User: The target is a GNAT superfamily N-acetyltransferase from Micrococcales.

Target sequence: MPSATLIGDCATIAASRHAGASQFDYRPVTAQDVDGLAQAYLRAYPPGIAASNLDEARTEMLESFAGEFGTLLAGASLCAYHRDDLVGAILVVERSPWDPKLRCPFVIDLFVDPRWQGNGAGRVLLERSAGACLNEGHAQLALRVGEGTSPSASRIYASVGMVKIDPATL

Starting minibinder: ITREDFSEEELEELKGELAKILLENAKKISIKKIYKKMMEFAVPFFKSKVGVETEELLEEVKDVAREVLLEVFLANEGKM

Modelled complex:
């Protein structure tokens, strides 16, 4: 089963502004966030899709920081906190690690801990990340949907104007 | 050390095995995990042919794996 790659205008995404999620603190991810990121990542996807256990989740977060899936855009890669609890995160790289024809920033992860879902954090993370990308001179932002993408995530992407692309023939 | 050090038949064998890994794991695990499984096969394959592991070799292996992902999997997204 193939998934899809979506693309959207950073200005349009950033301007979509939605109520909610004001109780969360948003800030750039750092290496100190790895344990919280790993826990939220593990919980956010069906078992085995992204990570099978906490050690695997932690390793994958460290690999993302090390650039295995592209160079992170530090200003656009954000986490959301409620006090000491990591609520969710968005990790954005300079270019798609999968399709070199995509010449815009690419979201490699967007997830919210299930205990905090429904509070708007995922939408705000996307909106703020797109704003950061825009401020750095990027007009577009892309991401991939498929394995483990929730219906609510898909509705967020549609609501901010992201659309499918056909990355290439054959 | 580049893919030009390999015969066309060797590269097709590698791409065929990577495509099998992709198709066996599609719908079951994330694209990141599929890519990592492809790399786990491809790195030893390249190393067995050239005898050394260099940064140039690793970049070439990544390029081949990404080409398979693009050609077999991602290029067909949305055509349905």
């Amino acid at each position: 089963m193939p998934s899809a790659t979506l693309i959207g205008d950073c200005a349009t995404i950033a301007a979509s502004r939605h109520a909610g999620a004001s109780q969360f603190d948003y800030r750039p991810v750092t290496a100190q966030d790895v344990d919280g990121l790993a826990q939220a990542y593990l919980r956010a996807y069906p078992p085995g899709i992204a990570a099978s256990n906490l050690d695997e989740a932690r390793t994958e977060m460290l690999e993302s920081f090390a650039g295995e899936f592209g160079t992170l855009l530090a200003g656009a890669s954000l986490c959301a906190y409620h006090r000491d609890d990591l609520v969710g995160a968005i990790l954005v790289v300079e270019r798609s690690p999968w399709d070199p024809k995509l010449r815009c920033p690419f979201v490699i992860d967007l997830f919210v801990d299930p205990r905090w879902q429904g509070n708007g954090a995922g939408r705000v993370l996307l909106e703020r990340s797109a704003g950061a990308c825009l401020n750095e001179g990027h007009a577009q932002l892309a991401l991939r949907v498929g394995e483990g993408t929730s219906p609510s995530a898909s509705r967020i992407y549609a609501s901010v104007g992201m659309v499918k692309i056909d990355p290439a023939t054959l | 050390i580049t893919r030009e050090d390999f015969s066309e038949e060797e590269l097709e064998e590698l791409k065929g095995e990577l495509a099998k890994i992709l198709l066996e794991n599609a719908k079951k695990i994330s694209i990141k995990k599929i890519y990592k499984k492809m790399m786990e096969f491809a790195v030893p394959f390249f190393k067995s042919k050239v005898g050394v592991e260099t940064e140039e070799l690793l970049e070439e292996v990544k390029d081949v794996a990404r080409e398979v992902l693009l050609e077999v999997f991602l290029a067909n997204e949305g055509k349905m």

Expert: Every structure and binding outcome here is a computer prediction, not a measurement.

User: Is binding lost with I34V+L70Q?

Expert: Yes, predicted binding declines, so the starting design remains the running best. The binder's Leu70, in helix 3, rests against the target's Asp99, while Ile34, in helix 2, makes no lasting contact. The mutant has no reliable bound pose. Making position 70 polar or shrinking position 34 could matter, but this pairing cannot tell them apart.

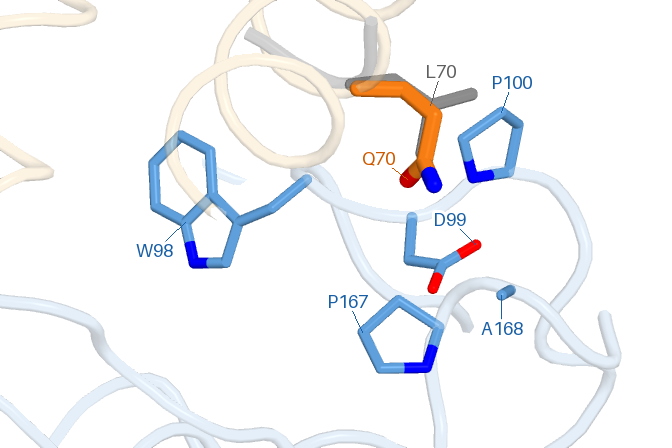
L70Q near the target's Trp98, Asp99 and Pro100, with the old side chain gray, the new one orange and target residues blue. Here and below, any dashes link polar atoms that lie close in one sampled model; a bond that most other predictions lack is treated as absent in the text.

User: Is binding impaired by K32L+L70A?

Expert: Yes, it is predicted to be severely impaired, and the pair is dropped. The binder's Lys32, in helix 2, lies against the target's Phe69 and Trp98 and forms salt bridges with Glu60 and Asp109. Leucine cannot pair with those acids, a likely reason the mutant finds no convincing pose, though shortening Leu70 may contribute.

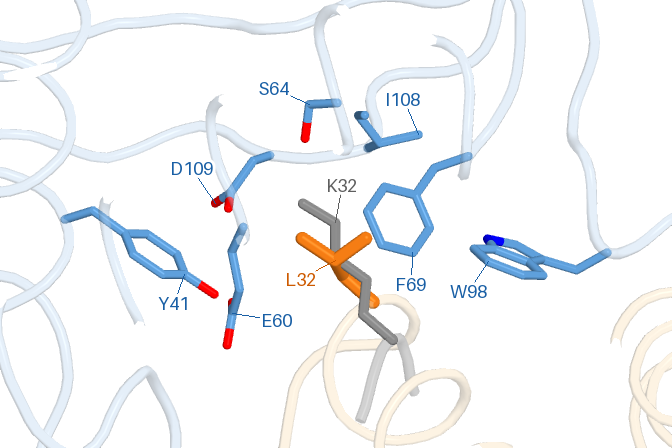
K32L among the target's Glu60, Phe69, Trp98 and Asp109.

User: Is S30H+F73W expected to increase the binder's affinity for the target?

Expert: No; a large decrease is expected, and neither replacement stays. The binder's Ser30, in the loop before helix 2, makes a backbone hydrogen bond with the target's Ile49, and Phe73, in helix 3, leans on the target's Arg144. Both new side chains are bulkier and may crowd the interface, but without a dependable pose that is only an inference.

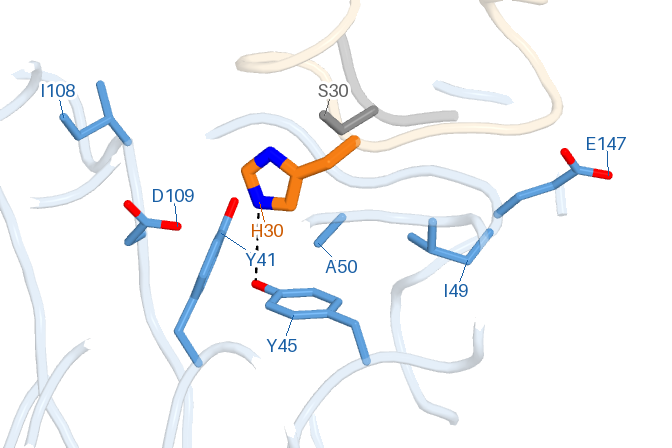
S30H near the target's Tyr41, Ile49 and Ala50.

User: Is binding lost with K27F+K62H?

Expert: Yes, modelled binding weakens, and the running best is unchanged. The binder's Lys27, in a loop, only grazes the target's Glu147, and Lys62, in helix 3, just reaches Glu68. The mutant cannot be placed with confidence. Removing positive charge near these acids may cost attraction that such faint contacts understate.

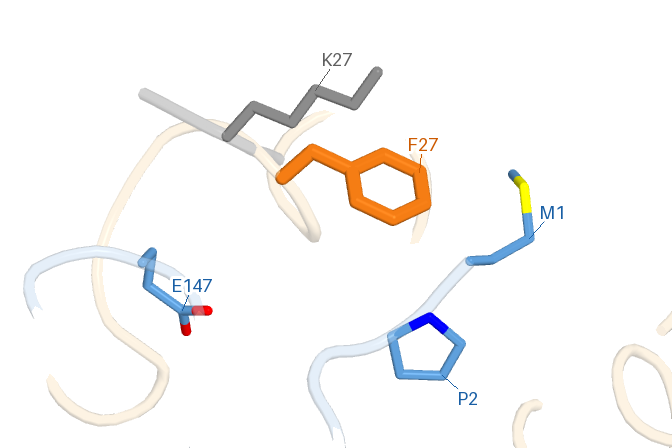
K27F beside the target's Met1, Pro2 and Glu147.

User: Is binding impaired by M80F?

Expert: Yes, it is impaired in the prediction, so the starting design stands. Met80 ends the binder chain and has no consistent contact with the target. With phenylalanine there, no trustworthy pose emerges, and the contacts do not explain why.

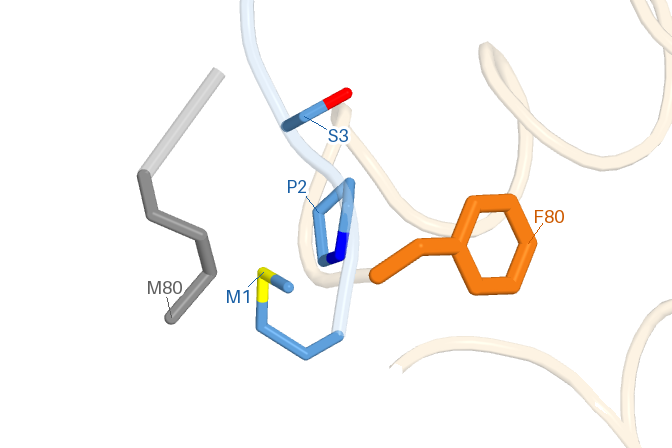
M80F laid onto the earlier design's pose, near the target's Met1, Pro2 and Ser3.

User: Is P44A expected to increase affinity?

Expert: Yes, a large increase is expected, and this mutant becomes the running best. Neither proline nor alanine at this helix 2 position has steady contact with the target, yet the pose shifts. The binder's Ser30 now packs against the target's Ile49, Lys32 against Asp109, and Tyr35 against Pro97. In helix 3, Arg66 gives up its hydrogen bond to the Pro97 backbone, Leu69 leaves Trp98, and Leu70 leaves Asp99. Proline interrupts a helix's backbone hydrogen bonding, so alanine probably lets helix 2 present its binding face better.

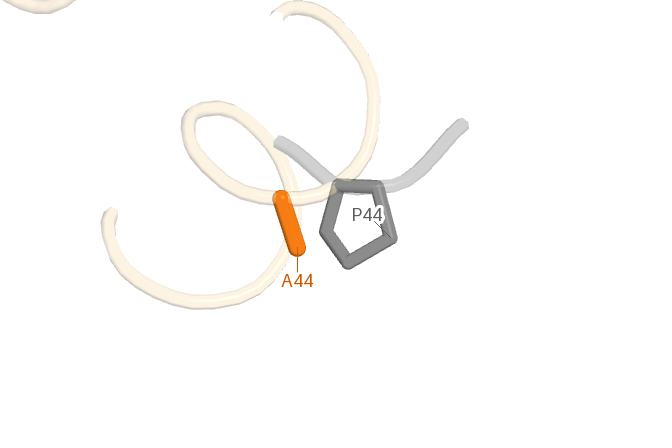
P44A, with no target residue close enough to draw.

User: Is binding lost with I31P+K32Y?

Expert: Yes, predicted binding falls sharply, and the pair is discarded. The binder's Ile31 nestles against the target's Trp98 and Arg144, while Lys32 bridges to Glu60 and Asp109 and hydrogen-bonds to Ser64. No credible pose remains. Proline may spoil the packing at the start of helix 2, and tyrosine, like leucine earlier, lacks the charge these acids seem to need. Neither effect is isolated.

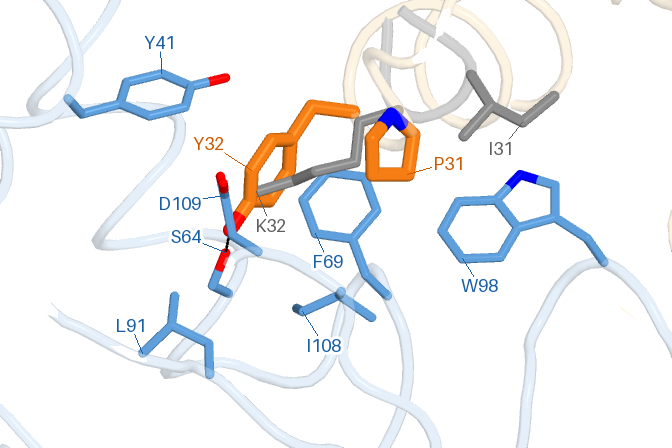
I31P+K32Y near the target's Ser64, Phe69, Trp98 and Asp109.

User: Is binding impaired by A26S+M80F?

Expert: Not at all; predicted binding is enhanced, and both replacements enter the running best. The binder's loop position 26 has no regular target contact before or after. Met80 now brushes the target's Ser3 and Arg144, and Phe80 also brushes Trp98. The binder's Phe73 gains packing on the target's Pro100, Leu74 moves from Pro100 to Lys101, and Glu77 also settles against Lys101. M80F alone was unfavorable in the starting design, so the gain may reflect Ser26, the pose that came with Ala44, or both.

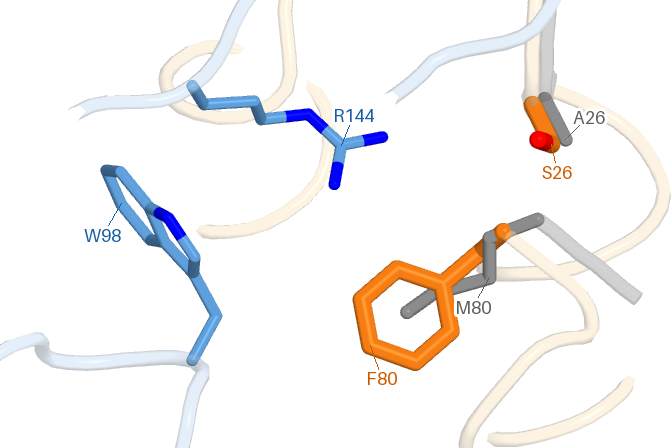
A26S+M80F, with the target's Trp98 and Arg144.

User: Is E10A+V61L expected to increase affinity?

Expert: No; essentially no change is expected, and the pair is not kept. The binder's positions 10, in helix 1, and 61, in helix 3, make no sustained target contact in either form, which may be why a lost charge and a larger side chain pass unnoticed.

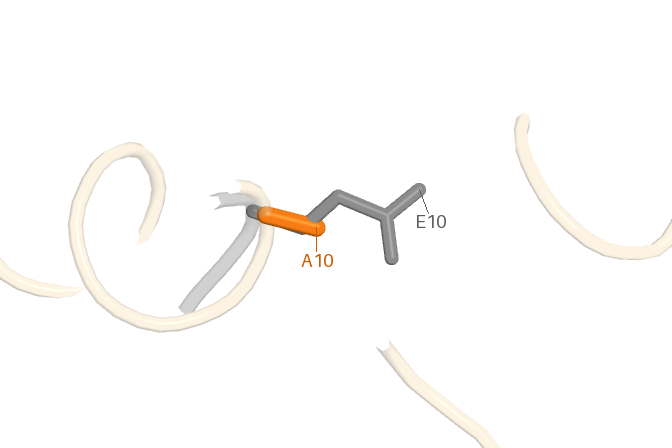
E10A, with no target residue within drawing range.

User: Is binding lost with L70Q?

Expert: No, predicted binding is preserved, though without a gain the running best keeps leucine. The binder's Leu70 now sits against the target's Pro100, whereas Gln70 hydrogen-bonds to the backbone of Pro97. The polar contact appears to make up for the lost packing, at least in this pose.

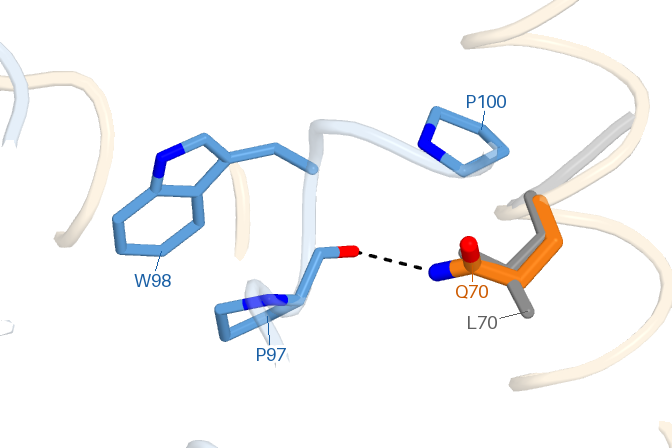
L70Q beside the target's Pro97, Trp98 and Pro100.

User: Is binding impaired by R66T+E77Q?

Expert: Yes, computed binding is impaired, and both original residues stay. The binder's Arg66 forms a salt bridge with the target's Glu68, while the short, neutral threonine holds no contact. Glu77, in the loop after helix 3, pairs with the target's Lys101 and lies against Pro167, whereas Gln77 merely rests on Ala168. The lost charge pairing probably explains the decline, though each replacement's share is unknown.

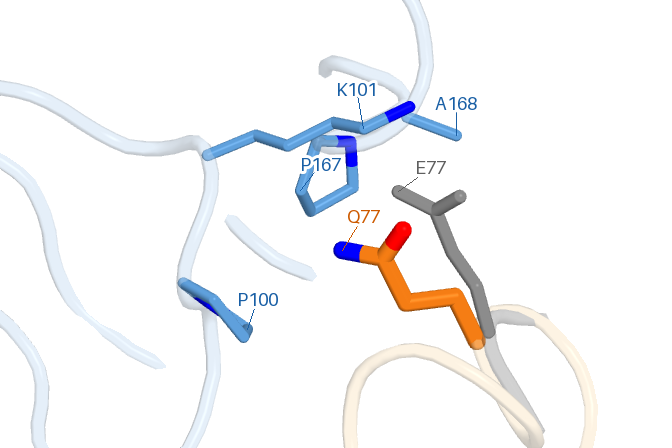
E77Q near the target's Lys101, Pro167 and Ala168.

User: Is T54S expected to increase affinity?

Expert: No; affinity is expected to stay about the same, so Thr54 remains. This binder loop position has no stable target contact with either side chain. Packing on the target's Pro100 passes from the binder's Phe73 to Leu74, apparently an even exchange.

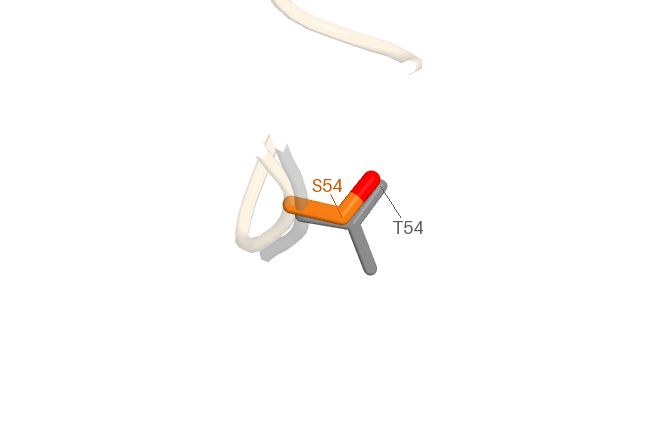
T54S, with no target residue near enough to show.

User: Is binding lost with K37L?

Expert: No, modelled binding is preserved, and the running best stays as it is. Although the binder's Lys37 shares helix 2 with Lys32, neither it nor Leu37 engages the target consistently, so its charge seems dispensable.

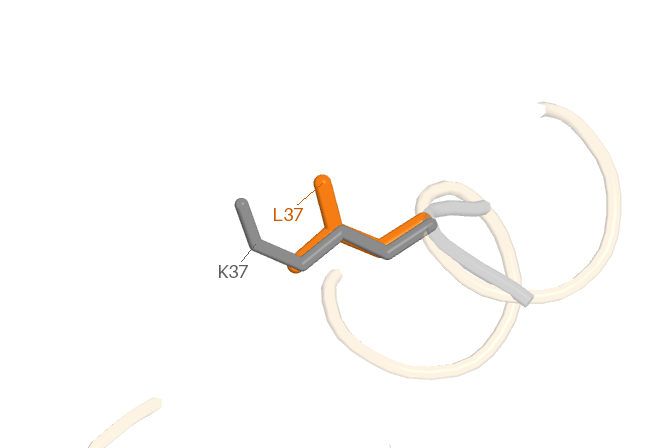
K37L, with no target residue close enough to appear.

User: Is binding impaired by I34V?

Expert: No, it is predicted to be preserved, and Ile34 is retained. Neither side chain holds a contact with the target, and the binder's Leu74 picks up packing on the target's Pro100 to no clear benefit. I34V and L70Q are thus each tolerated here, so their earlier joint decline may stem from combining them or from the starting design's different pose.

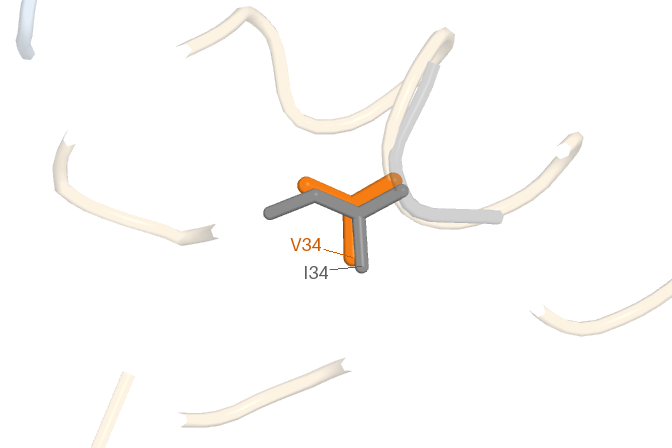
I34V, with no target residue in range to draw.

User: Is F73M+E77A expected to increase affinity?

Expert: No; a decrease is expected, and the pair is set aside. The binder's Phe73 covers the target's Trp98 and Pro100, but methionine keeps only Trp98. Ala77 loses the Lys101 salt bridge and Pro167 packing, and only skims Ala168. The binder's Arg66 also loses its bridge to the target's Glu68, and Lys36 leaves Phe69. New packing of Leu70 on Trp98 and Leu74 on Ala168, with a hydrogen bond from the Phe80 backbone to Arg144, does not appear to compensate. This decline again accompanies an uncharged position 77, but F73M may share responsibility.

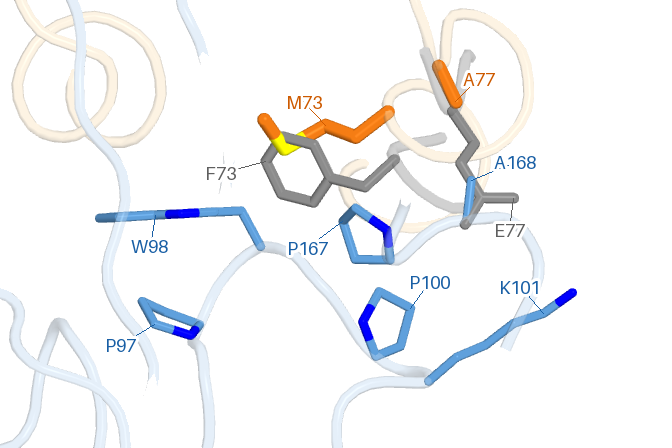
F73M+E77A near the target's Trp98, Pro100, Lys101 and Ala168.

User: Which design is best overall, and what does this target want from a binder?

Expert: The best carries A26S+P44A+M80F. It is predicted to bind far better than the start, with a confidently modelled interface.

Final sequence: ITREDFSEEELEELKGELAKILLENSKKISIKKIYKKMMEFAVAFFKSKVGVETEELLEEVKDVAREVLLEVFLANEGKF

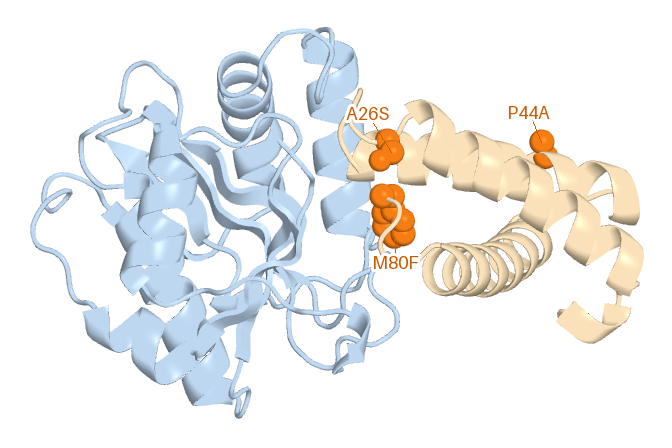
The whole final complex, with the target pale blue, the binder pale orange and the side chains that differ from the start as orange spheres.

The predictions favor positive side chains facing the target's acids. The binder's Lys32 pairs with Glu60 and Asp109, Lys33 with Glu56, Lys36 with Glu63, and Lys62 and Arg66 with Glu68. Position 77 calls for the opposite charge, a glutamate to meet the target's Lys101.

They also favor nonpolar and aromatic packing around the target's Trp98, supplied by the binder's Ile31, Tyr35 and Phe73, with Tyr35 also reaching Phe69 and Pro97, and Leu74 resting on Lys101. The binder's Ser30 hydrogen-bonds to the Ile49 backbone, and position 70 accepts leucine or glutamine. Away from the interface, a helix-friendly alanine at 44 brings the largest predicted gain, while Ser26 and Phe80 are supported only as a pair.

The predictions argue against proline at 31 or 44, neutral residues at 32, 62, 66 or 77, phenylalanine at 27, extra bulk at 30 or 73, and methionine at 73. Apart from position 44, these warnings come from paired replacements, so they are less certain for any single position.